A phenylalanine on a helix of the target, an acyl carrier protein from Streptomyces, offers its aromatic ring to the binder. A second phenylalanine and a valine extend this hydrophobic patch, and the site also includes a helix bearing serine, aliphatic residues and glutamates.

Target sequence: MPAAEIEKVVVEEWCAILETPDHTPDDEFFALGGNSLMAVEFVAKVEQRLGFAFPFEALFVEGTLGSVIEACRSVGAEAS

Starting design, a minibinder of 87 residues: MNIEELIEALIRLIRRIEDFLKRVSDPKAKAALADALATLMEILGVYAALNPDAEFEERREGDIVRATIRYKGKTHRFTVDRSEVNQ

Modelled complex:
């Protein structure tokens, strides 16, 4: 899967779950009003669309959109 | 996601985080993941209570929190040690 498609999927699901059209790489999931239930749903939806296990540590430890995108790109590169 | 799908997603993610914590050495990452694990175990309990086919219990023994869920004929046990979270 191309890196640009991985980013598109993550950004789409991120914006949908947080109910915002705006995003920057420094945006923090939990600072923007995300909670743990929303995180579970976000992880599940991204996994469903990308077809590989979501790198949950990027979300729960760092929590930025940029960290999540880069972690998903790394997993996607290894799955190819 | 319906309640059954959420319970299944929670069980899978909780298991993955619990297993990953066994390999984590960085104290900041360990604390963040242990906190996430404990929170997700609480949420699992809330959704298990909404499903008549689920039985959930949680015990706190000092800094150790243990959860058990019986769901669809399977028993899942989870543990988090909160003593390393508060460093």

Every structure and outcome here comes from a computer prediction, with no binding measured. The binder faces the target mainly through helices 1 and 2, and mutated positions always belong to the binder.

## Design 1: positions 20 and 29

The mutations are F to M at position 20, whose ring rests on target F56 and E57, and A to L at position 29, which touches target V61. The design scores far below the start, and no reliable complex is predicted. Losing the ring, crowding V61, or both could be responsible.

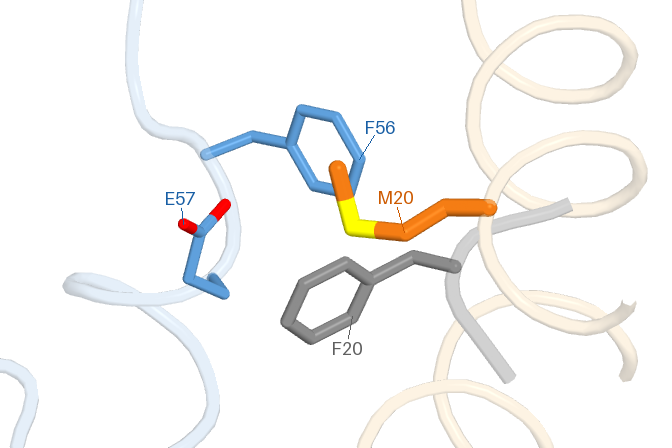
F to M at position 20 beside target F56 and E57, with the old side chain gray, the new one orange and target residues blue. In every panel, a dashed line is a polar contact in that particular model; the text goes by what most predictions agree on, which may be fewer bonds.

## Design 2: positions 17 and 43

I to V at position 17 shortens a contact with target F56 and F60, while I to K at position 43 puts a charge beside target S36 and L37. Computed binding goes down sharply, leaving the binder's placement uncertain. Either mutation may weaken hydrophobic packing.

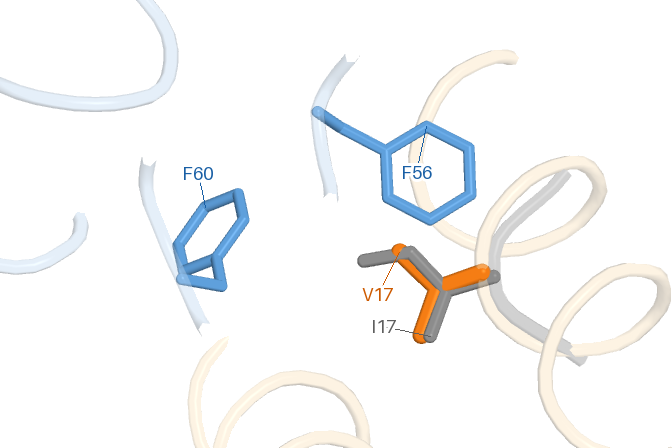
I to V at position 17, overlaid on the earlier pose, with target F56 and F60.

## Design 3: positions 9 and 13

A to G at position 9, which grazes target V40, accompanies L to A at position 13, which lies against target F56 and F60. The predicted loss is large, with no dependable binding mode. Alanine probably leaves the rings uncovered, and glycine may loosen helix 1.

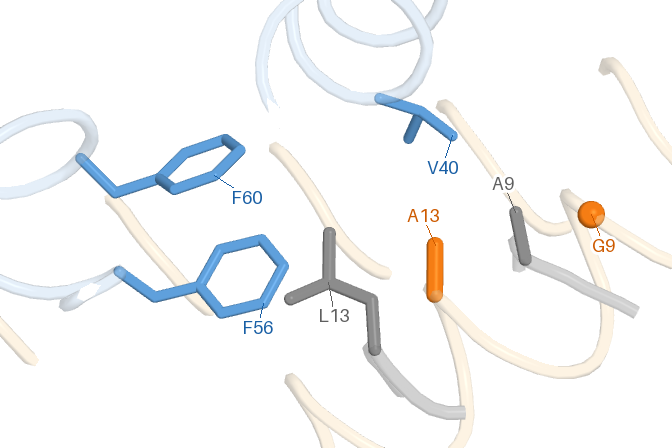
L to A at position 13 and A to G at position 9, near target V40, F56 and F60.

## Design 4: positions 17 and 33

I to V at position 17, against target F56 and F60, now pairs with L to T at position 33, against target F56 and V61. This ranks far lower than the start and yields no trustworthy complex. The likely cause is thinner hydrophobic cover around F56, though neither mutation is tested alone.

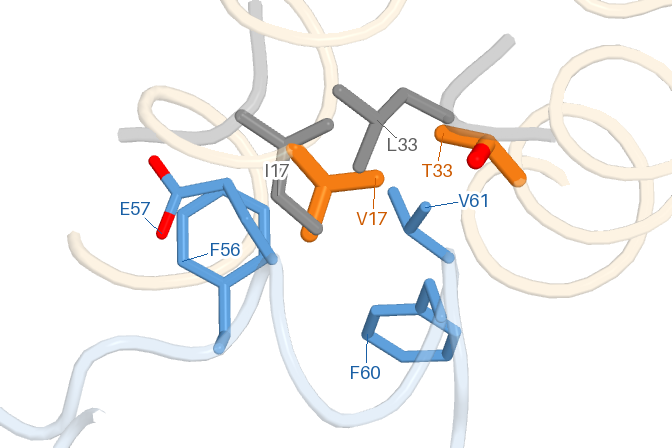
L to T at position 33 and I to V at position 17, facing target F56, E57, F60 and V61.

## Design 5: positions 6 and 32

Here L to V at position 6 alters a contact with target E41, and A to L at position 32 alters one with target V61. Computed binding falls steeply. The binder shifts: its L32 reaches target F30, V6 has no stable partner, and M1 and L10 lose their contacts. The larger residue at 32 may displace a binder less firmly held at 6.

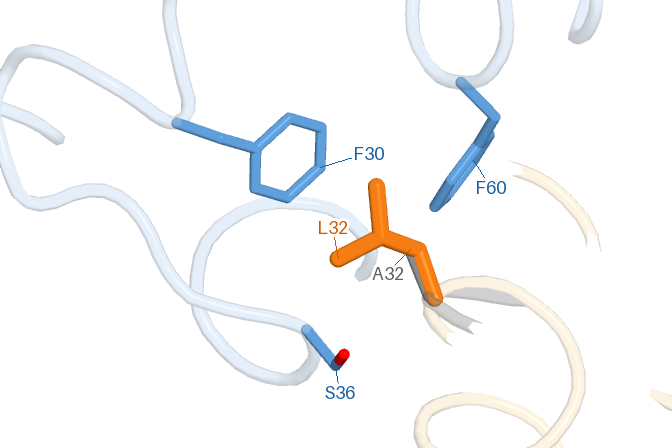
A to L at position 32, with the old binder overlaid on the new pose, near target F30, S36 and F60.

## Design 6: positions 20 and 43

F to Y at position 20 adds a hydroxyl to the ring touching target F56 and E57, and I to V at position 43 trims the residue against target S36 and L37. The design scores above the start and becomes the best design so far, so both mutations carry forward. Binder Y20 keeps target F56 but leaves E57, and binder V43 only brushes its neighbors. These reduced contacts do not explain the gain.

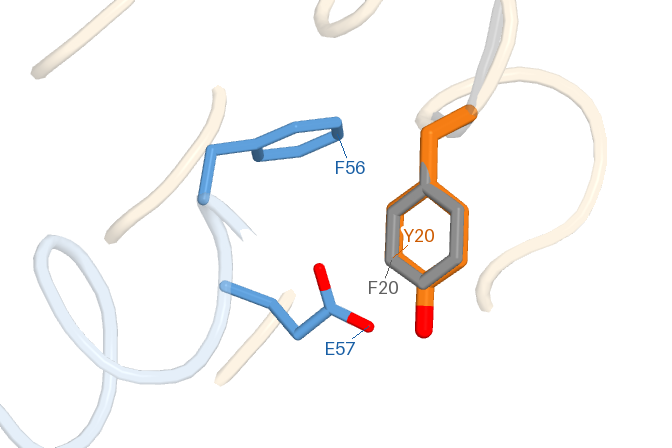
F to Y at position 20, next to target F56 and E57.

## Design 7: positions 40 and 43

Two residues on helix 2 grow: L to F at position 40, which touches target S36, and V to M at position 43, which grazes target S36 and L37. The result ranks lower than design 6. Binder F40 adds target V40 and F60, and M43 packs more closely, but binder L6 loses target E41 and binder Y47 loses target L37. The added bulk may disturb neighboring packing.

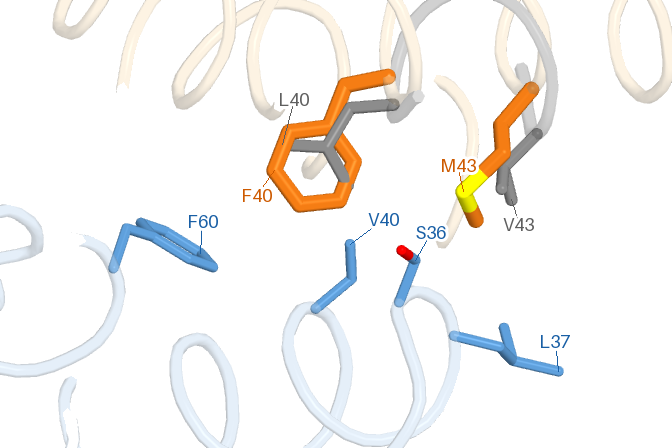
L to F at position 40 and V to M at position 43, with target S36, L37, V40 and F60.

## Design 8: positions 10 and 33

L to V at position 10, on target V40, comes with L to M at position 33, on target F56 and V61. A large predicted loss follows. Both residues keep their partners and binder M33 adds target F60, but binder I17 loses that ring, while M1 and L6 also shed contacts. Altered side chain shapes may change how helix 1 sits.

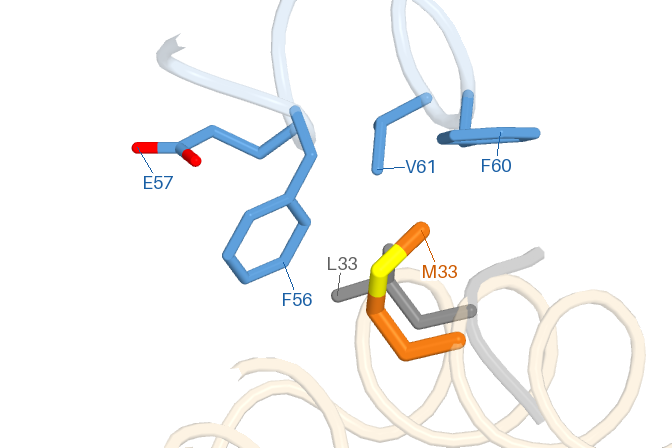
L to M at position 33 among target F56, E57, F60 and V61.

## Design 9: positions 29 and 33

This design combines A to G at position 29, touching target V61, with L to K at position 33, touching target F56 and V61. It scores far below the best design so far, and the prediction finds no convincing arrangement. Burying lysine against hydrophobic residues is probably costly, and glycine may destabilize helix 2.

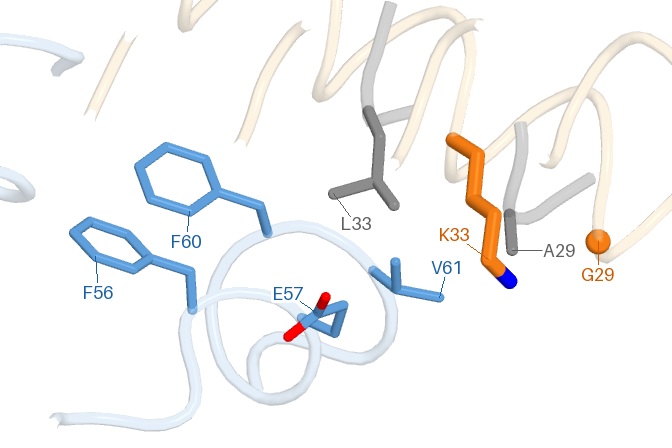
L to K at position 33 and A to G at position 29, near target F56, E57, F60 and V61.

## Design 10: positions 17 and 20

I to R at position 17 and Y to K at position 20 replace two residues on target F56, the first also touching target F60. Computed binding goes far down, with no credible docked structure. Nearby target E57 apparently cannot compensate for putting positive charges on this aromatic surface.

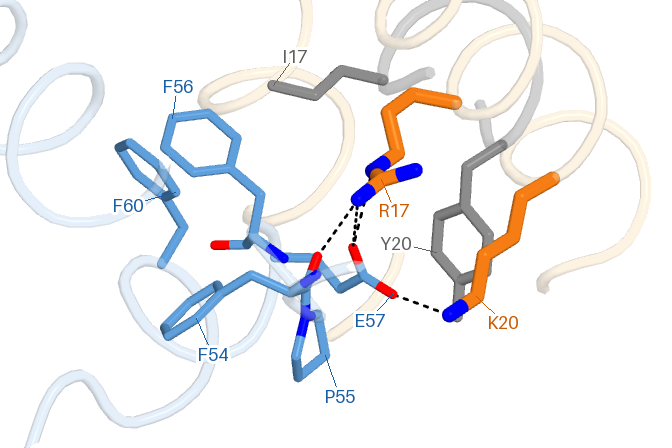
I to R at position 17 and Y to K at position 20, around target F56, E57 and F60.

## Design 11: positions 6 and 16

L to Y at position 6, against target L37 and E41, joins R to K at position 16. The arginine forms a salt bridge with target E47, hydrogen bonds to the F54 backbone and leans on F56. The pair brings a predicted loss. Binder Y6 adds a hydrogen bond to target E41, while binder K16 keeps everything except the backbone bond. Lysine may be unable to serve both polar partners as arginine's broad guanidinium group does.

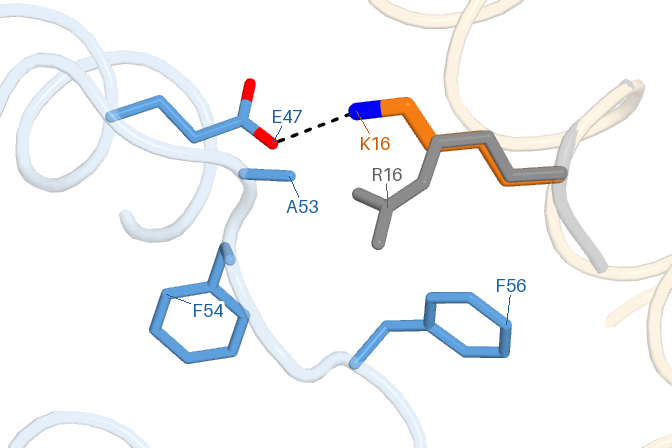
R to K at position 16, with target E47, A53, F54 and F56.

## Design 12: positions 6 and 17

The mutations are L to T at position 6, beside target L37 and E41, and I to L at position 17, beside target F56 and F60. The design ranks much lower than design 6. Binder T6 merely skims target L37, binder L17 misses target F60, and binder R16 loses its backbone hydrogen bond. Shape may matter at 17 as well as hydrophobicity, although threonine could share the blame.

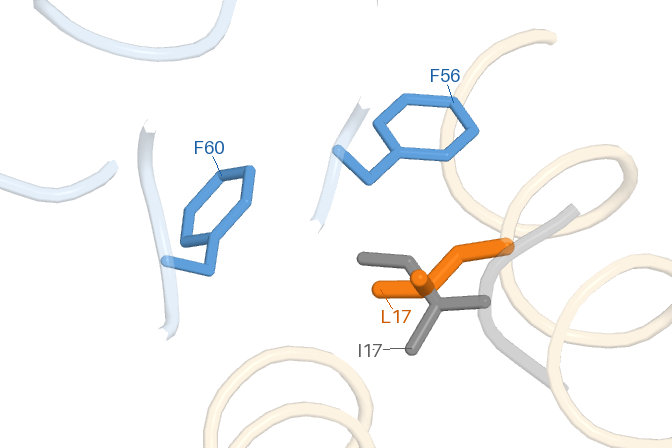
I to L at position 17, facing target F56 and F60.

## Design 13: positions 1 and 40

M to L at position 1 changes a loop residue on target E41 and A44, and L to Y at position 40 changes one of the contacts with target S36. Computed binding drops substantially. Binder Y40 hydrogen bonds to the S36 backbone and reaches target V40 and F60, but binder I17 loses F60 and binder L1 retains only target E41. As in design 7, a ring at 40 may gain contacts at others' expense.

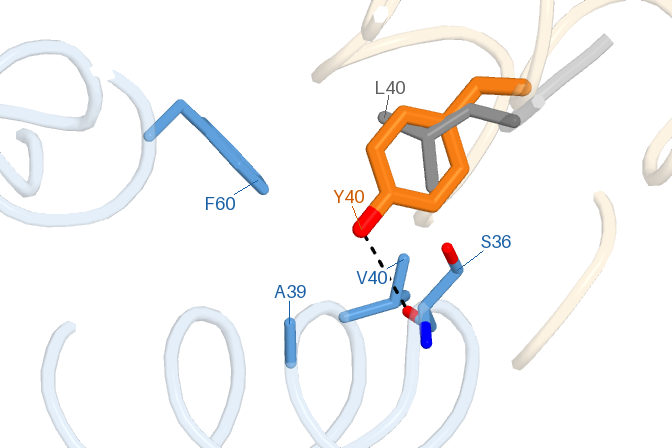
L to Y at position 40 among target S36, A39, V40 and F60.

## Design 14: positions 16 and 36

R to Q at position 16 replaces the partner of target E47, F54 and F56, while A to Y at position 36 enlarges a residue on target F60. The predicted loss is large. Binder Q16 keeps only F56, and binder Y36 adds target F30. Binder R12 takes over the salt bridge to E47, which seems insufficient to offset the missing backbone bond or the added bulk.

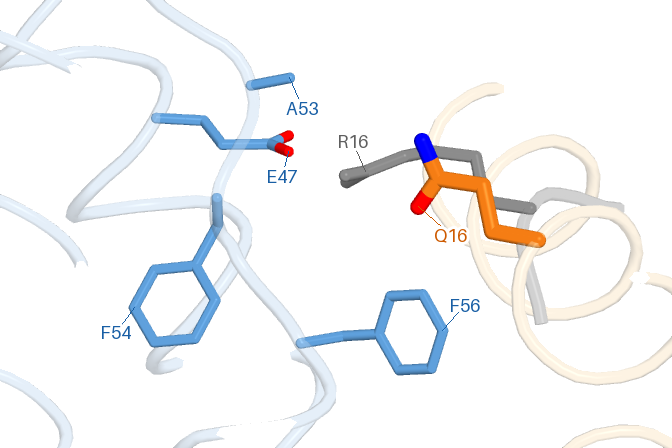
R to Q at position 16, beside target E47, A53, F54 and F56.

## Design 15: positions 6 and 40

L to M at position 6, on target L37 and E41, is paired with L to I at position 40, on target S36. This scores far below design 6. Binder M6 keeps only E41, binder I40 moves to target V40 and F60, and binder L13 and I17 both lose F60. Even conservative mutations appear able to rearrange the central packing.

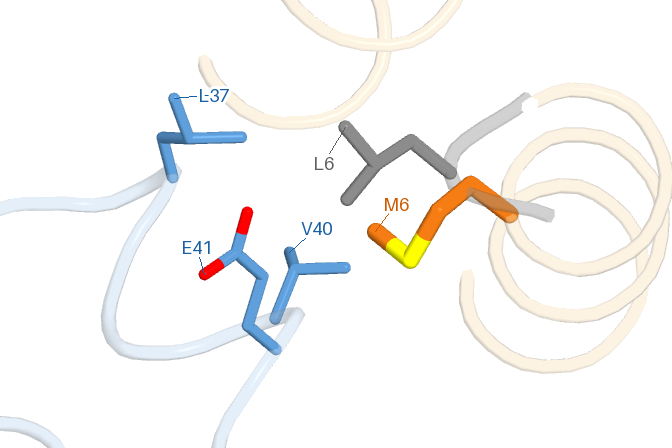
L to M at position 6, near target L37, V40 and E41.

## Design 16: positions 10 and 29

L to V at position 10 shrinks the residue on target V40, and A to L at position 29 enlarges one on target V61. The design ranks far lower than the best design so far. Both contacts survive, yet binder M1, L6 and I17 lose the same partners as in design 8. That points to the shared valine, without proving it responsible.

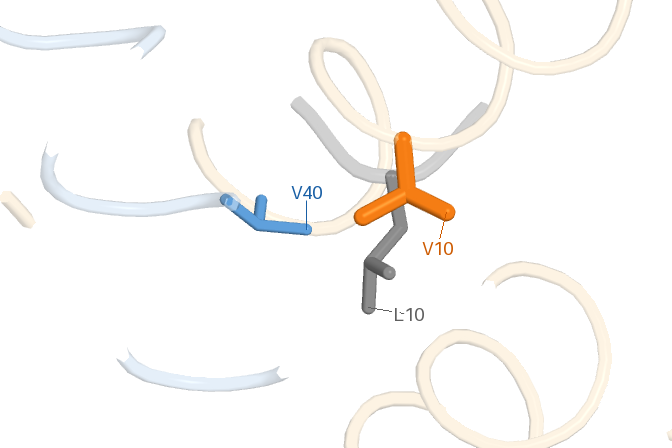
L to V at position 10, next to target V40.

## Design 17: positions 6 and 9

Alongside L to M at position 6, which touches target L37 and E41, comes A to D at position 9, which lightly contacts target V40 and A44. Computed binding goes down steeply, and the binder cannot be placed reliably. Aspartate probably suits this nonpolar spot between glutamates poorly, though methionine may contribute.

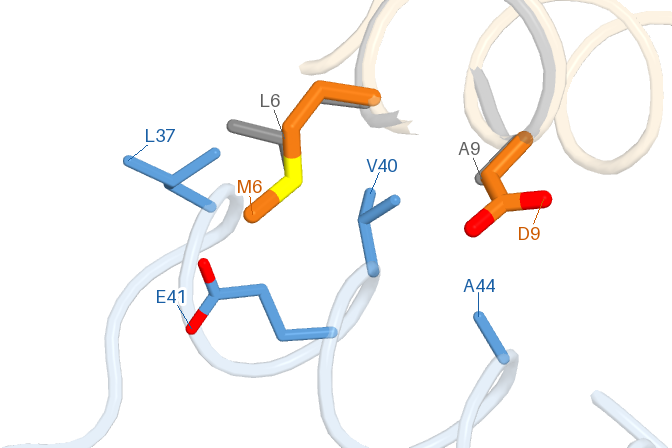
L to M at position 6 and A to D at position 9, overlaid on the earlier pose, with target L37, V40, E41 and A44.

## Design 18: positions 13 and 29

Two rings enter through L to Y at position 13, against target F56 and F60, and A to F at position 29, against target V61. The outcome is a large predicted loss. Binder Y13 spreads across target V40, V43, A44 and F56 and hydrogen bonds to E47, while binder F29 adds target E57. Neither position 13 nor 17 now covers F60, which may outweigh the new contacts.

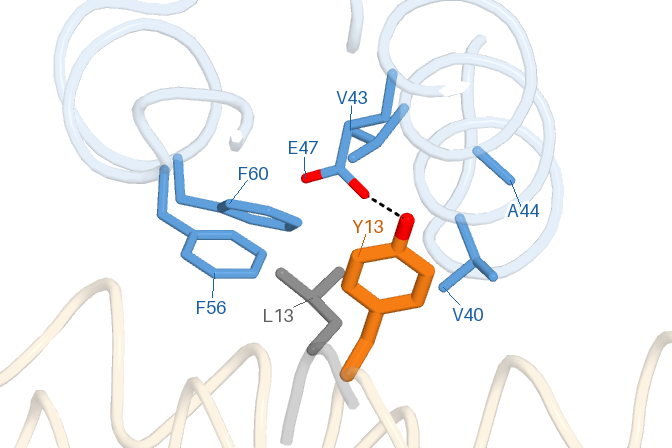
L to Y at position 13 among target V40, V43, A44, E47, F56 and F60.

## Design 19: positions 39 and 47

Two charges enter helix 2: T to D at position 39, which grazes target S36, and Y to R at position 47, which rests on target L37. Computed binding goes up relative to design 6, and both mutations are kept. The new residues only brush those same partners. Binder L13 gains target V40 and binder V43 gains target L37, while binder L6 leaves target E41. Neither charge forms a salt bridge with the target, so the benefit may be indirect.

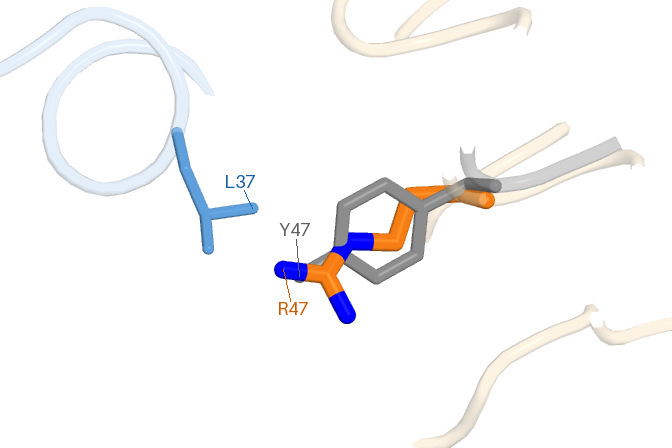
Y to R at position 47, beside target L37.

## The resulting binder

Design 19 is the best overall and ranks far higher than the start. It carries F to Y at position 20, T to D at position 39, I to V at position 43 and Y to R at position 47.

Final sequence: MNIEELIEALIRLIRRIEDYLKRVSDPKAKAALADALADLMEVLGVRAALNPDAEFEERREGDIVRATIRYKGKTHRFTVDRSEVNQ

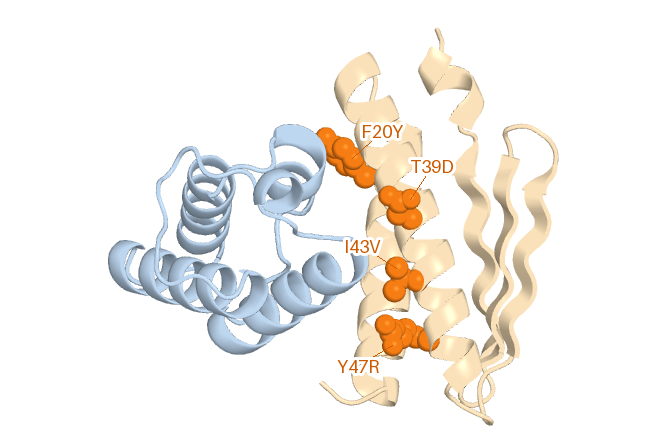
The whole final complex, with the target pale blue, the binder pale orange and side chains that differ from the start as orange spheres.

## What the predictions favor

Because the mutations come in pairs, preferences at single positions are inferences. The predictions favor hydrophobic cover of target F56, F60 and V61 by binder L13, I17 and L33, with an aromatic ring at 20. Every design in which position 17 loses target F60 scores far lower. Arginine is preferred at 16, where it engages both target E47 and the F54 backbone.

Around this center, the favored binder keeps alanine at 9, 29, 32 and 36, methionine at 1, and leucine at 6, 10 and 40, facing target L37, V40 and S36 respectively. Valine is accepted at 43, and the charges that fare well sit at the lightly contacting positions 39 and 47. The predictions argue against shrinking or charging the residues on the aromatic patch, enlarging the alanines, and adding rings whose new contacts come at the cost of existing packing.